Scientist: What is the target, and where is the site?

Colleague: It is the copper chaperone PCu(A)C from the Bacteroidota/Chlorobiota group, possibly just one domain. The site spans methionine-rich strands and loops bearing charged residues.

Scientist: The target sequence is: MAPSTPEVAELTATITDDAFVVDGAWARVGMQGGMSAAYFTISNGLDQDDVLLGATSSVAQATEVHETYDAGEGMMGMRERESLPIAANSLTEFRQGGLHVMFLRLTEELSEGDEVQFTLEFENAGDVTVTAPVRMR

The starting binder, a nanobody, is: QVQLQESGGGLVQPGGSLRLSCAASGTIISDDVMGWYRQAPGKERELVASIFTATYTDYAESVEGRFTISRDNVKNTLYLQMNSLKPEDTAMYYCRDAEYGSWGQGTQVTVSS

In silico complex, binder last:
């Protein structure tokens, strides 16, 4: 079976003027007790810098902001970001191979066709609740 | 289709070590979320170790500090190094990929004198 992951049409993400928006969210399938991740774009269309302080979700025992990085020699590393600056008038992309929200010790299996809900905590914008479809990568 | 083939099980004494292997085809394990499960007689399968994509790992409390999950991207093979084995580790061990939900056929680990 060839993988039949529908490619989300790549939107040319643009900043929504005078708004703070989280858009394009999706989450990976995942095993109960295991790990998964969510991806999205943050559009800060305000004239004010912000800071992403963390994330929460009932689908996991812990929800953290992580970054995958090139550790050299073909090795990839991953580290938690306890905070992440979100500049005024910017797009910040959470994508495979980069920034992501990590779900640790899932309380349930996440299957294609499910939805997950998580909350991003921003210093200025406050809590932003996101609903993301679960799909194969 | 994804195919997973476990090997490396056996009979060991308490305190001993084994390394399990899971050869994978049909998926690239470095891009997947992989896990090791075990099932003891009369019990449900339980996830004991998992690895997210390249390097991030997590373990069940009962095996943390004793088991290490790893992989070889060239061989597309997942490993479970099991040290300080105890009788309660006796089980059939399975690898699984999250993306396709595939299971291997399992490899038996028996820890007994």

Colleague: Numbering is sequential along each chain, with no antibody scheme. All structures and binding outcomes here are computational estimates, and none has been measured.

Scientist: Round one mutates the binder with p.Val33Ile and p.Glu99Asp. Val33 grazes the target, while Glu99 forms salt bridges with target Arg28 and Arg137. What happens?

Colleague: Predicted binding is improved, and this becomes the working design. Ile33 packs against target Arg28, perhaps helped by its extra carbon. Asp99 keeps only the Arg28 salt bridge, though it still hydrogen-bonds to the Arg137 backbone.

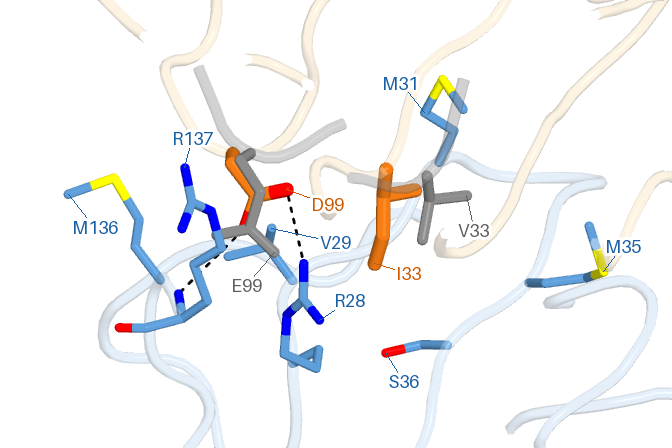
Mutations p.Val33Ile and p.Glu99Asp near target Arg28 and Arg137, with old side chains gray, new ones orange and target residues blue. These views use one predicted model apiece and draw its polar contacts as dashes; the text goes by what most predictions agree on, which may be fewer bonds.

Scientist: What about p.Tyr56Leu with p.Tyr100Leu? Tyr56 lies against target Met35, Met78, Met102 and Leu104 and hydrogen-bonds to His66. Tyr100 skims target Met136 and Arg137.

Colleague: A predicted loss. Leu100 rests on target Arg137, but Leu56 gives up Leu104 and the hydrogen bond. A smaller side chain may underfill that hydrophobic patch.

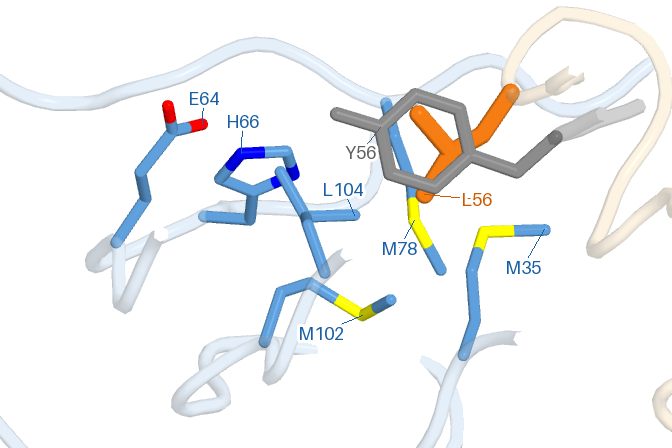
Mutation p.Tyr56Leu beside target Met35, His66, Met78 and Leu104.

Scientist: Next come p.Gly35Asp and p.Asp58Ser. Gly35 hardly reaches target Met31, while Asp58 touches target Met35 and pairs with Arg105.

Colleague: The calculation strongly disfavors them, and the pose shifts. Asp35 gains a salt bridge to target Arg28, but those to Arg105 and Arg137 disappear. The new pairing apparently cannot repay that disruption.

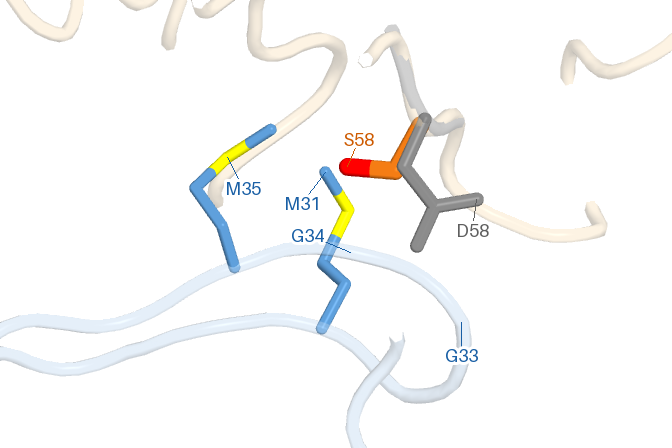
Mutation p.Asp58Ser near target Gly33 and Met35, with the old binder laid onto the new pose.

Scientist: And p.Asp32His with p.Tyr56Phe? Asp32 has a salt bridge to target Arg137, and Tyr56 has its packing and its bond to target His66.

Colleague: Predicted binding is greatly reduced. Phe56 preserves the packing but lacks the hydroxyl for that bond. His32, with no negative charge, only brushes Arg137. Both lost polar contacts may matter.

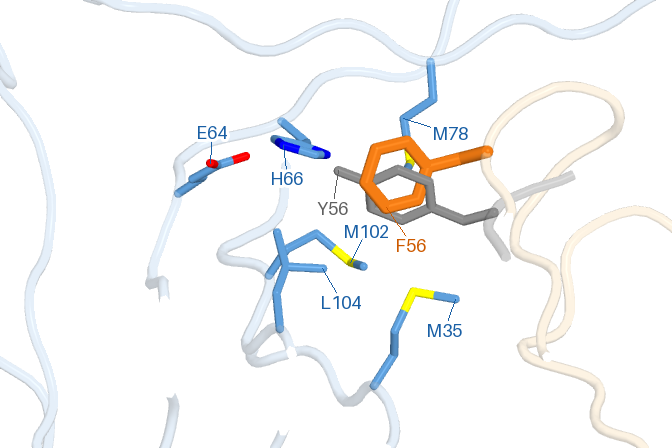
Mutation p.Tyr56Phe among target Met35, His66 and Met102.

Scientist: Round five is p.Ile33Glu with p.Ala98Asp. The old residues lean on target Arg28 and Met31, respectively.

Colleague: A large predicted loss, with no reliable pose to read contacts from. Possibly carboxylates cost too much to bury where nonpolar side chains sat.

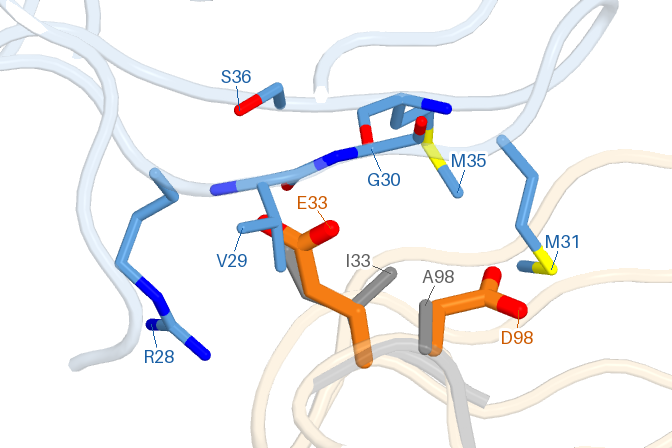
Mutations p.Ile33Glu and p.Ala98Asp, laid onto the earlier pose near target Arg28 and Met31.

Scientist: How do p.Asp31Gln and p.Gly35Phe fare? Asp31 makes a backbone hydrogen bond with target Arg28, and Gly35 sits at the edge of target Met31.

Colleague: They are predicted to diminish binding sharply, and the placement is uncertain. Glutamine could still offer a backbone bond, so I suspect the ring lacks room where glycine was.

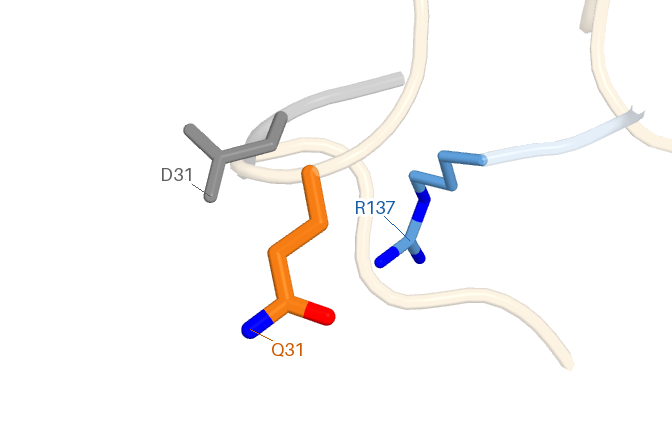
Mutation p.Asp31Gln, laid onto the earlier pose near target Arg137.

Scientist: Now p.Phe52Tyr with p.Tyr56Phe. Phe52 covers target Met35, Ser36, Ala37 and Met102, and Tyr56 bonds to target His66.

Colleague: That pair is disfavored by the calculation. Tyr52 trades target Ser36 and Ala37 for Met78 and His100, and Phe56 again lacks the hydrogen bond. The hydroxyl seems better placed at binder position 56.

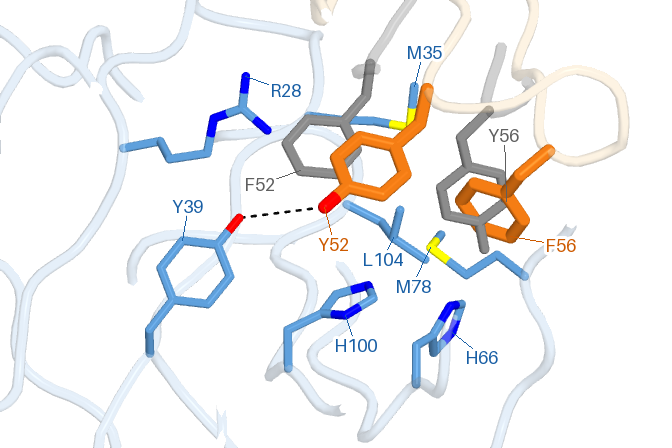
Mutations p.Phe52Tyr and p.Tyr56Phe beside target Met35, His66, Met78 and His100.

Scientist: Round eight brings p.Tyr59Arg and p.Gly101Lys. Neither old residue has a lasting contact with the target.

Colleague: This is a predicted gain, and both join the working design. Arg59 makes a backbone hydrogen bond with target Arg105, while Lys101 approaches target Glu109 and Ser111. A positive charge near that glutamate may help, though the contact is faint.

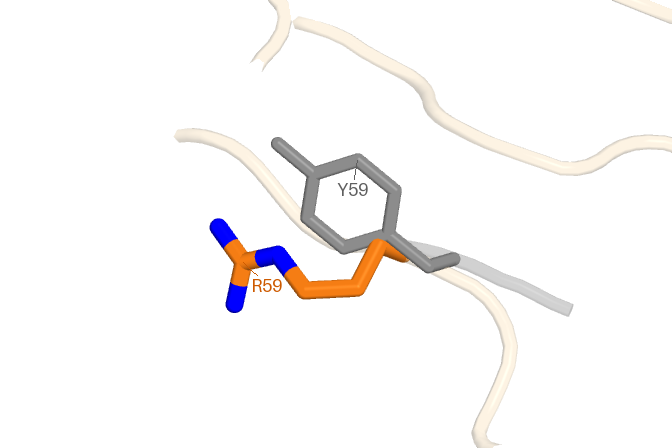
Mutation p.Tyr59Arg, with no target residue close enough to be drawn.

Scientist: What of p.Ile51Pro with p.Phe52Tyr? Ile51 grazes target Met35, and Phe52 spans target Met35, Ser36, Ala37, Met78 and Met102.

Colleague: Predicted binding is much reduced, and no dependable pose emerges. Tyr52 allowed a pose before, so proline is the likelier cause, perhaps distorting the strand leading into CDR2.

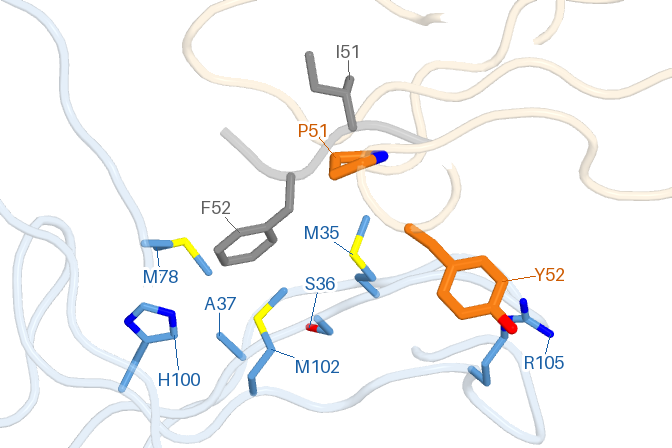
Mutations p.Ile51Pro and p.Phe52Tyr, laid onto the earlier pose near target Met35, Ala37 and Met102.

Scientist: Then p.Ser50Asn with p.Phe52Trp? Ser50 lightly touches target Met31, Gly34 and Met35, and Phe52 occupies the same methionine patch.

Colleague: They are predicted to diminish binding. Asn50 hydrogen-bonds to the target's Met35 backbone, and Trp52 reaches target Arg28 and His100. However, binder Asp31, Leu47 and Asp58 each lose a contact, so the added bulk may unseat other parts of the interface.

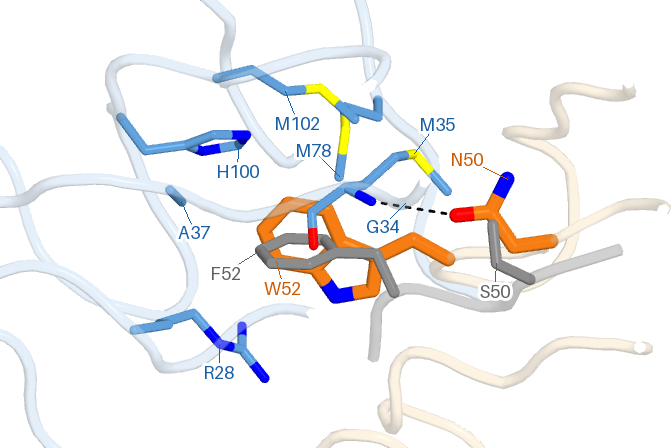
Mutations p.Ser50Asn and p.Phe52Trp beside target Arg28, Met35 and His100.

Scientist: Round eleven is p.Thr55Asp with p.Asp99Glu. Thr55 rests on target Met76, and Asp99 pairs with target Arg28.

Colleague: The calculation favors this, so the working design takes both. Glu99 keeps the salt bridge, packs against target Val29, Met136 and Arg137, and bonds to the Arg137 backbone. Asp55 makes no stable contact, and binder Ala54 takes over Met76. Glutamate's reach may help, which suggests round one's gain did not come from aspartate.

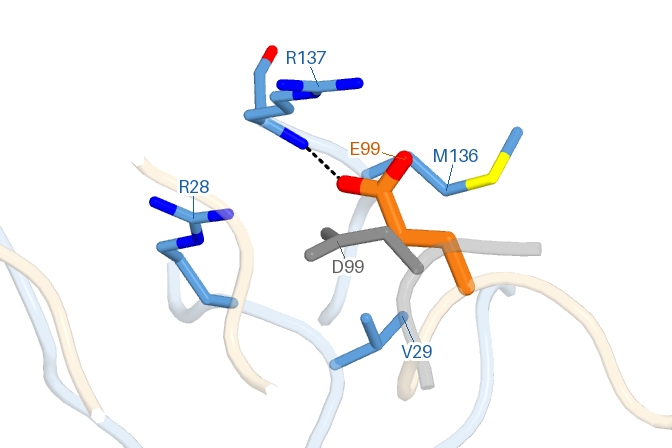
Mutation p.Asp99Glu among target Arg28, Val29, Met136 and Arg137.

Scientist: What about p.Phe52Leu with p.Glu99Asp? Phe52 covers its methionine patch, and Glu99 has those contacts around target Arg28 and Arg137.

Colleague: Predicted binding is reduced. Leu52 misses target Ala37 and Met78, while Asp99 misses Val29 and Met136. Both smaller side chains cover less surface, and either could be responsible.

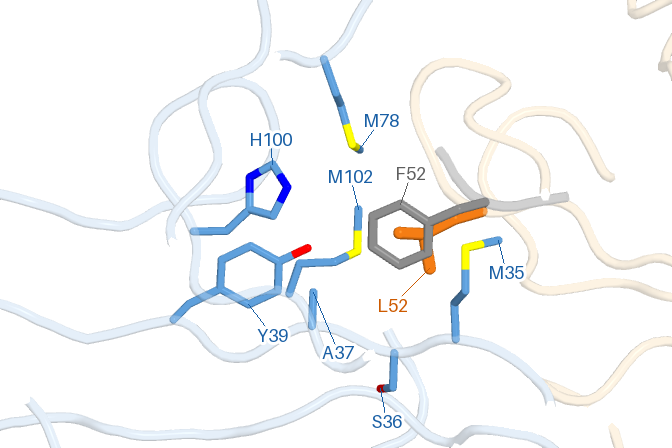
Mutation p.Phe52Leu near target Met35, Ala37 and Met78.

Scientist: Next are p.Thr27Val and p.Ala54Val. Thr27 has no persistent target contact, and Ala54 touches target Met76.

Colleague: Predicted binding is essentially unchanged, so the working design stays. Val27 remains out of contact, and Val54 adds target Met78. Binder Asp32 loses its salt bridge to target Arg137, so gains and losses may cancel.

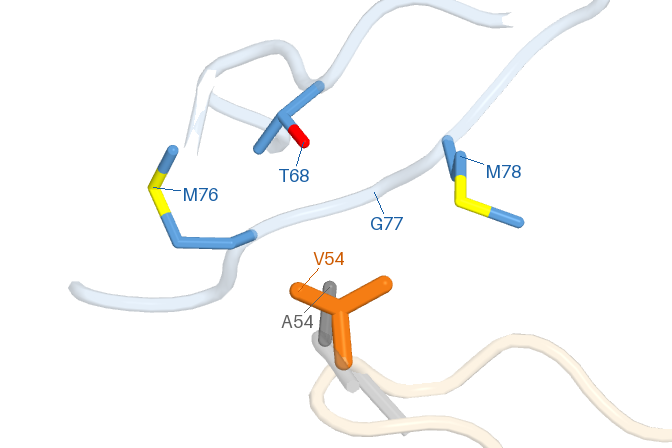
Mutation p.Ala54Val beside target Met76 and Met78.

Scientist: And p.Phe52Asn with p.Tyr100Val? Phe52 lies on target Met35, Met78 and Met102, while Tyr100 has no regular partner.

Colleague: A large predicted loss. Val100 has no partner either, and Asn52 scarcely meets those methionines. A small polar amide probably cannot replace a ring on so nonpolar a surface.

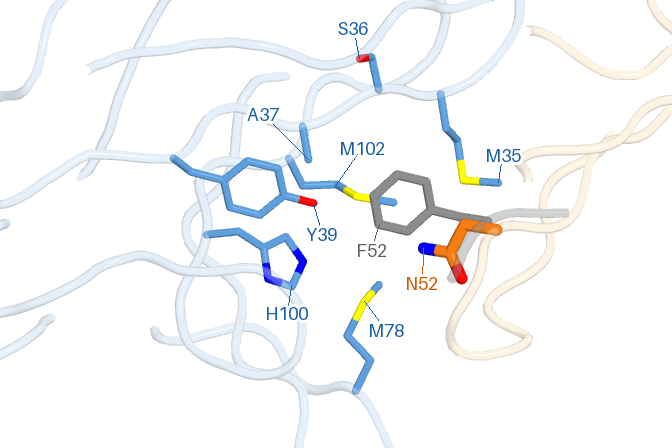
Mutation p.Phe52Asn near target Met35, Met78 and Met102.

Scientist: Round fifteen is p.Ile33Val with p.Lys101Gly. Ile33 packs against target Arg28, and Lys101 now has a salt bridge to target Glu109 and a hydrogen bond to Ser111.

Colleague: Predicted binding is about the same, and the working design stands. Val33 only skims the target, and Gly101 loses both bonds. The contacts don't readily explain this, but neither Ile33 nor Lys101 looks essential here.

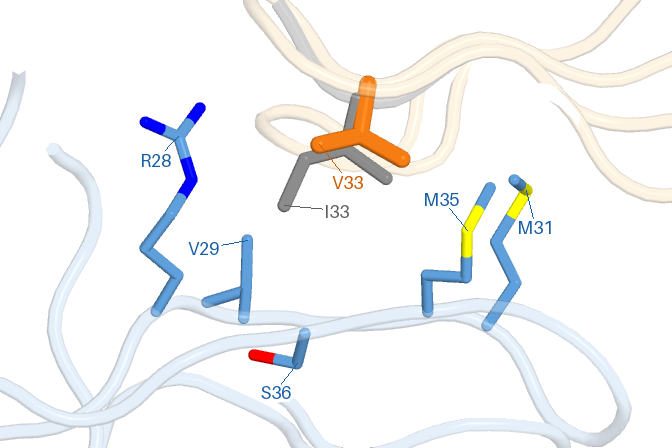
Mutation p.Ile33Val near target Arg28, Met31 and Met35.

Scientist: How about p.Gly35Leu with p.Ser50Ala? Gly35 grazes target Met31, and Ser50 grazes target Gly34 and Met35.

Colleague: They are heavily disfavored by the calculation, with no trustworthy pose. Aspartate, phenylalanine and leucine at binder position 35 all accompany large predicted losses, suggesting little room there.

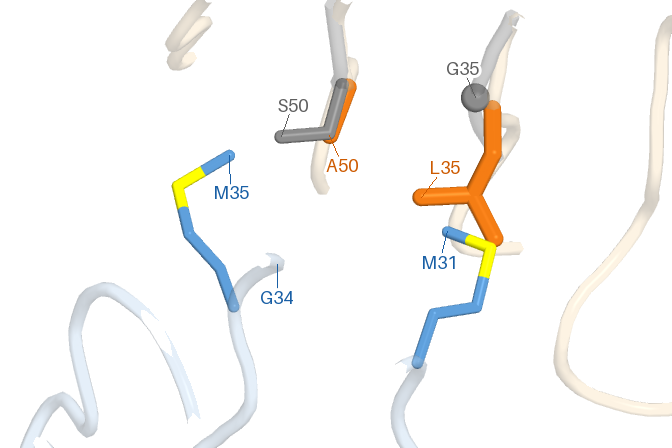
Mutations p.Gly35Leu and p.Ser50Ala, laid onto the earlier pose near target Met31, Gly34 and Met35.

Scientist: And p.Phe52Arg with p.Ala54Val? Phe52 sits on its methionine patch, and Ala54 on target Met76.

Colleague: These are predicted to diminish binding greatly, leaving the pose unresolved. Val54 was tolerated earlier, so the likely problem is arginine's charge among methionines, close to target Arg28.

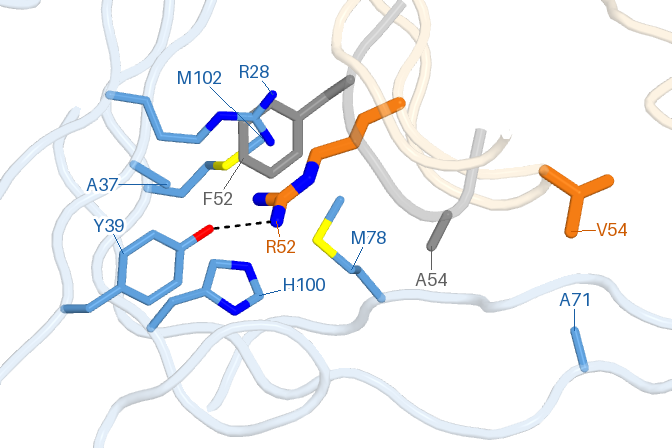
Mutations p.Phe52Arg and p.Ala54Val near target Arg28, Met78 and Met102.

Scientist: Which design is best overall?

Colleague: The one from round eleven, carrying p.Val33Ile, p.Thr55Asp, p.Tyr59Arg and p.Gly101Lys. Its predicted binding is much improved over the start, with a confidently modelled interface.

Its sequence is: QVQLQESGGGLVQPGGSLRLSCAASGTIISDDIMGWYRQAPGKERELVASIFTADYTDRAESVEGRFTISRDNVKNTLYLQMNSLKPEDTAMYYCRDAEYKSWGQGTQVTVSS

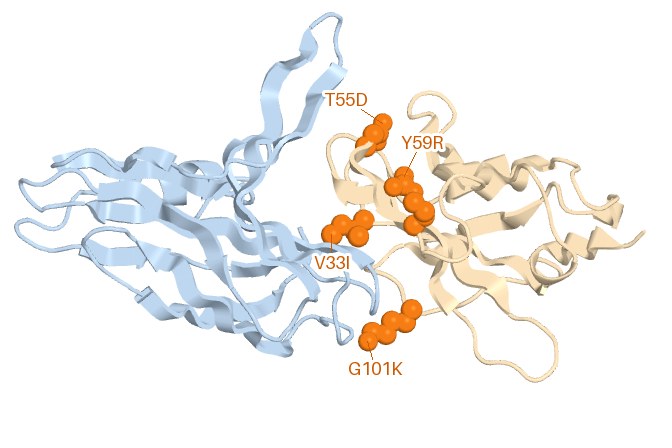
The final complex, with the target pale blue, the binder pale orange and side chains that differ from the start as orange spheres.

Scientist: So what does this target want from a binder?

Colleague: The predictions favor an aromatic core, with binder Phe52 and Tyr56 against target Met35, Met78 and Met102. Around it they favor acids facing target arginines: Asp32 at Arg137, Asp58 at Arg105, and Glu99 at Arg28. Binder Arg96 pairs with target Glu109, as does the seemingly optional Lys101. Small nonpolar residues suit binder positions 33, 54 and 98.

They argue against replacing either aromatic, removing those acids, enlarging binder Gly35, placing proline at binder position 51 or putting charge into nonpolar contacts. Since every mutation came with a partner, these individual preferences remain inferences.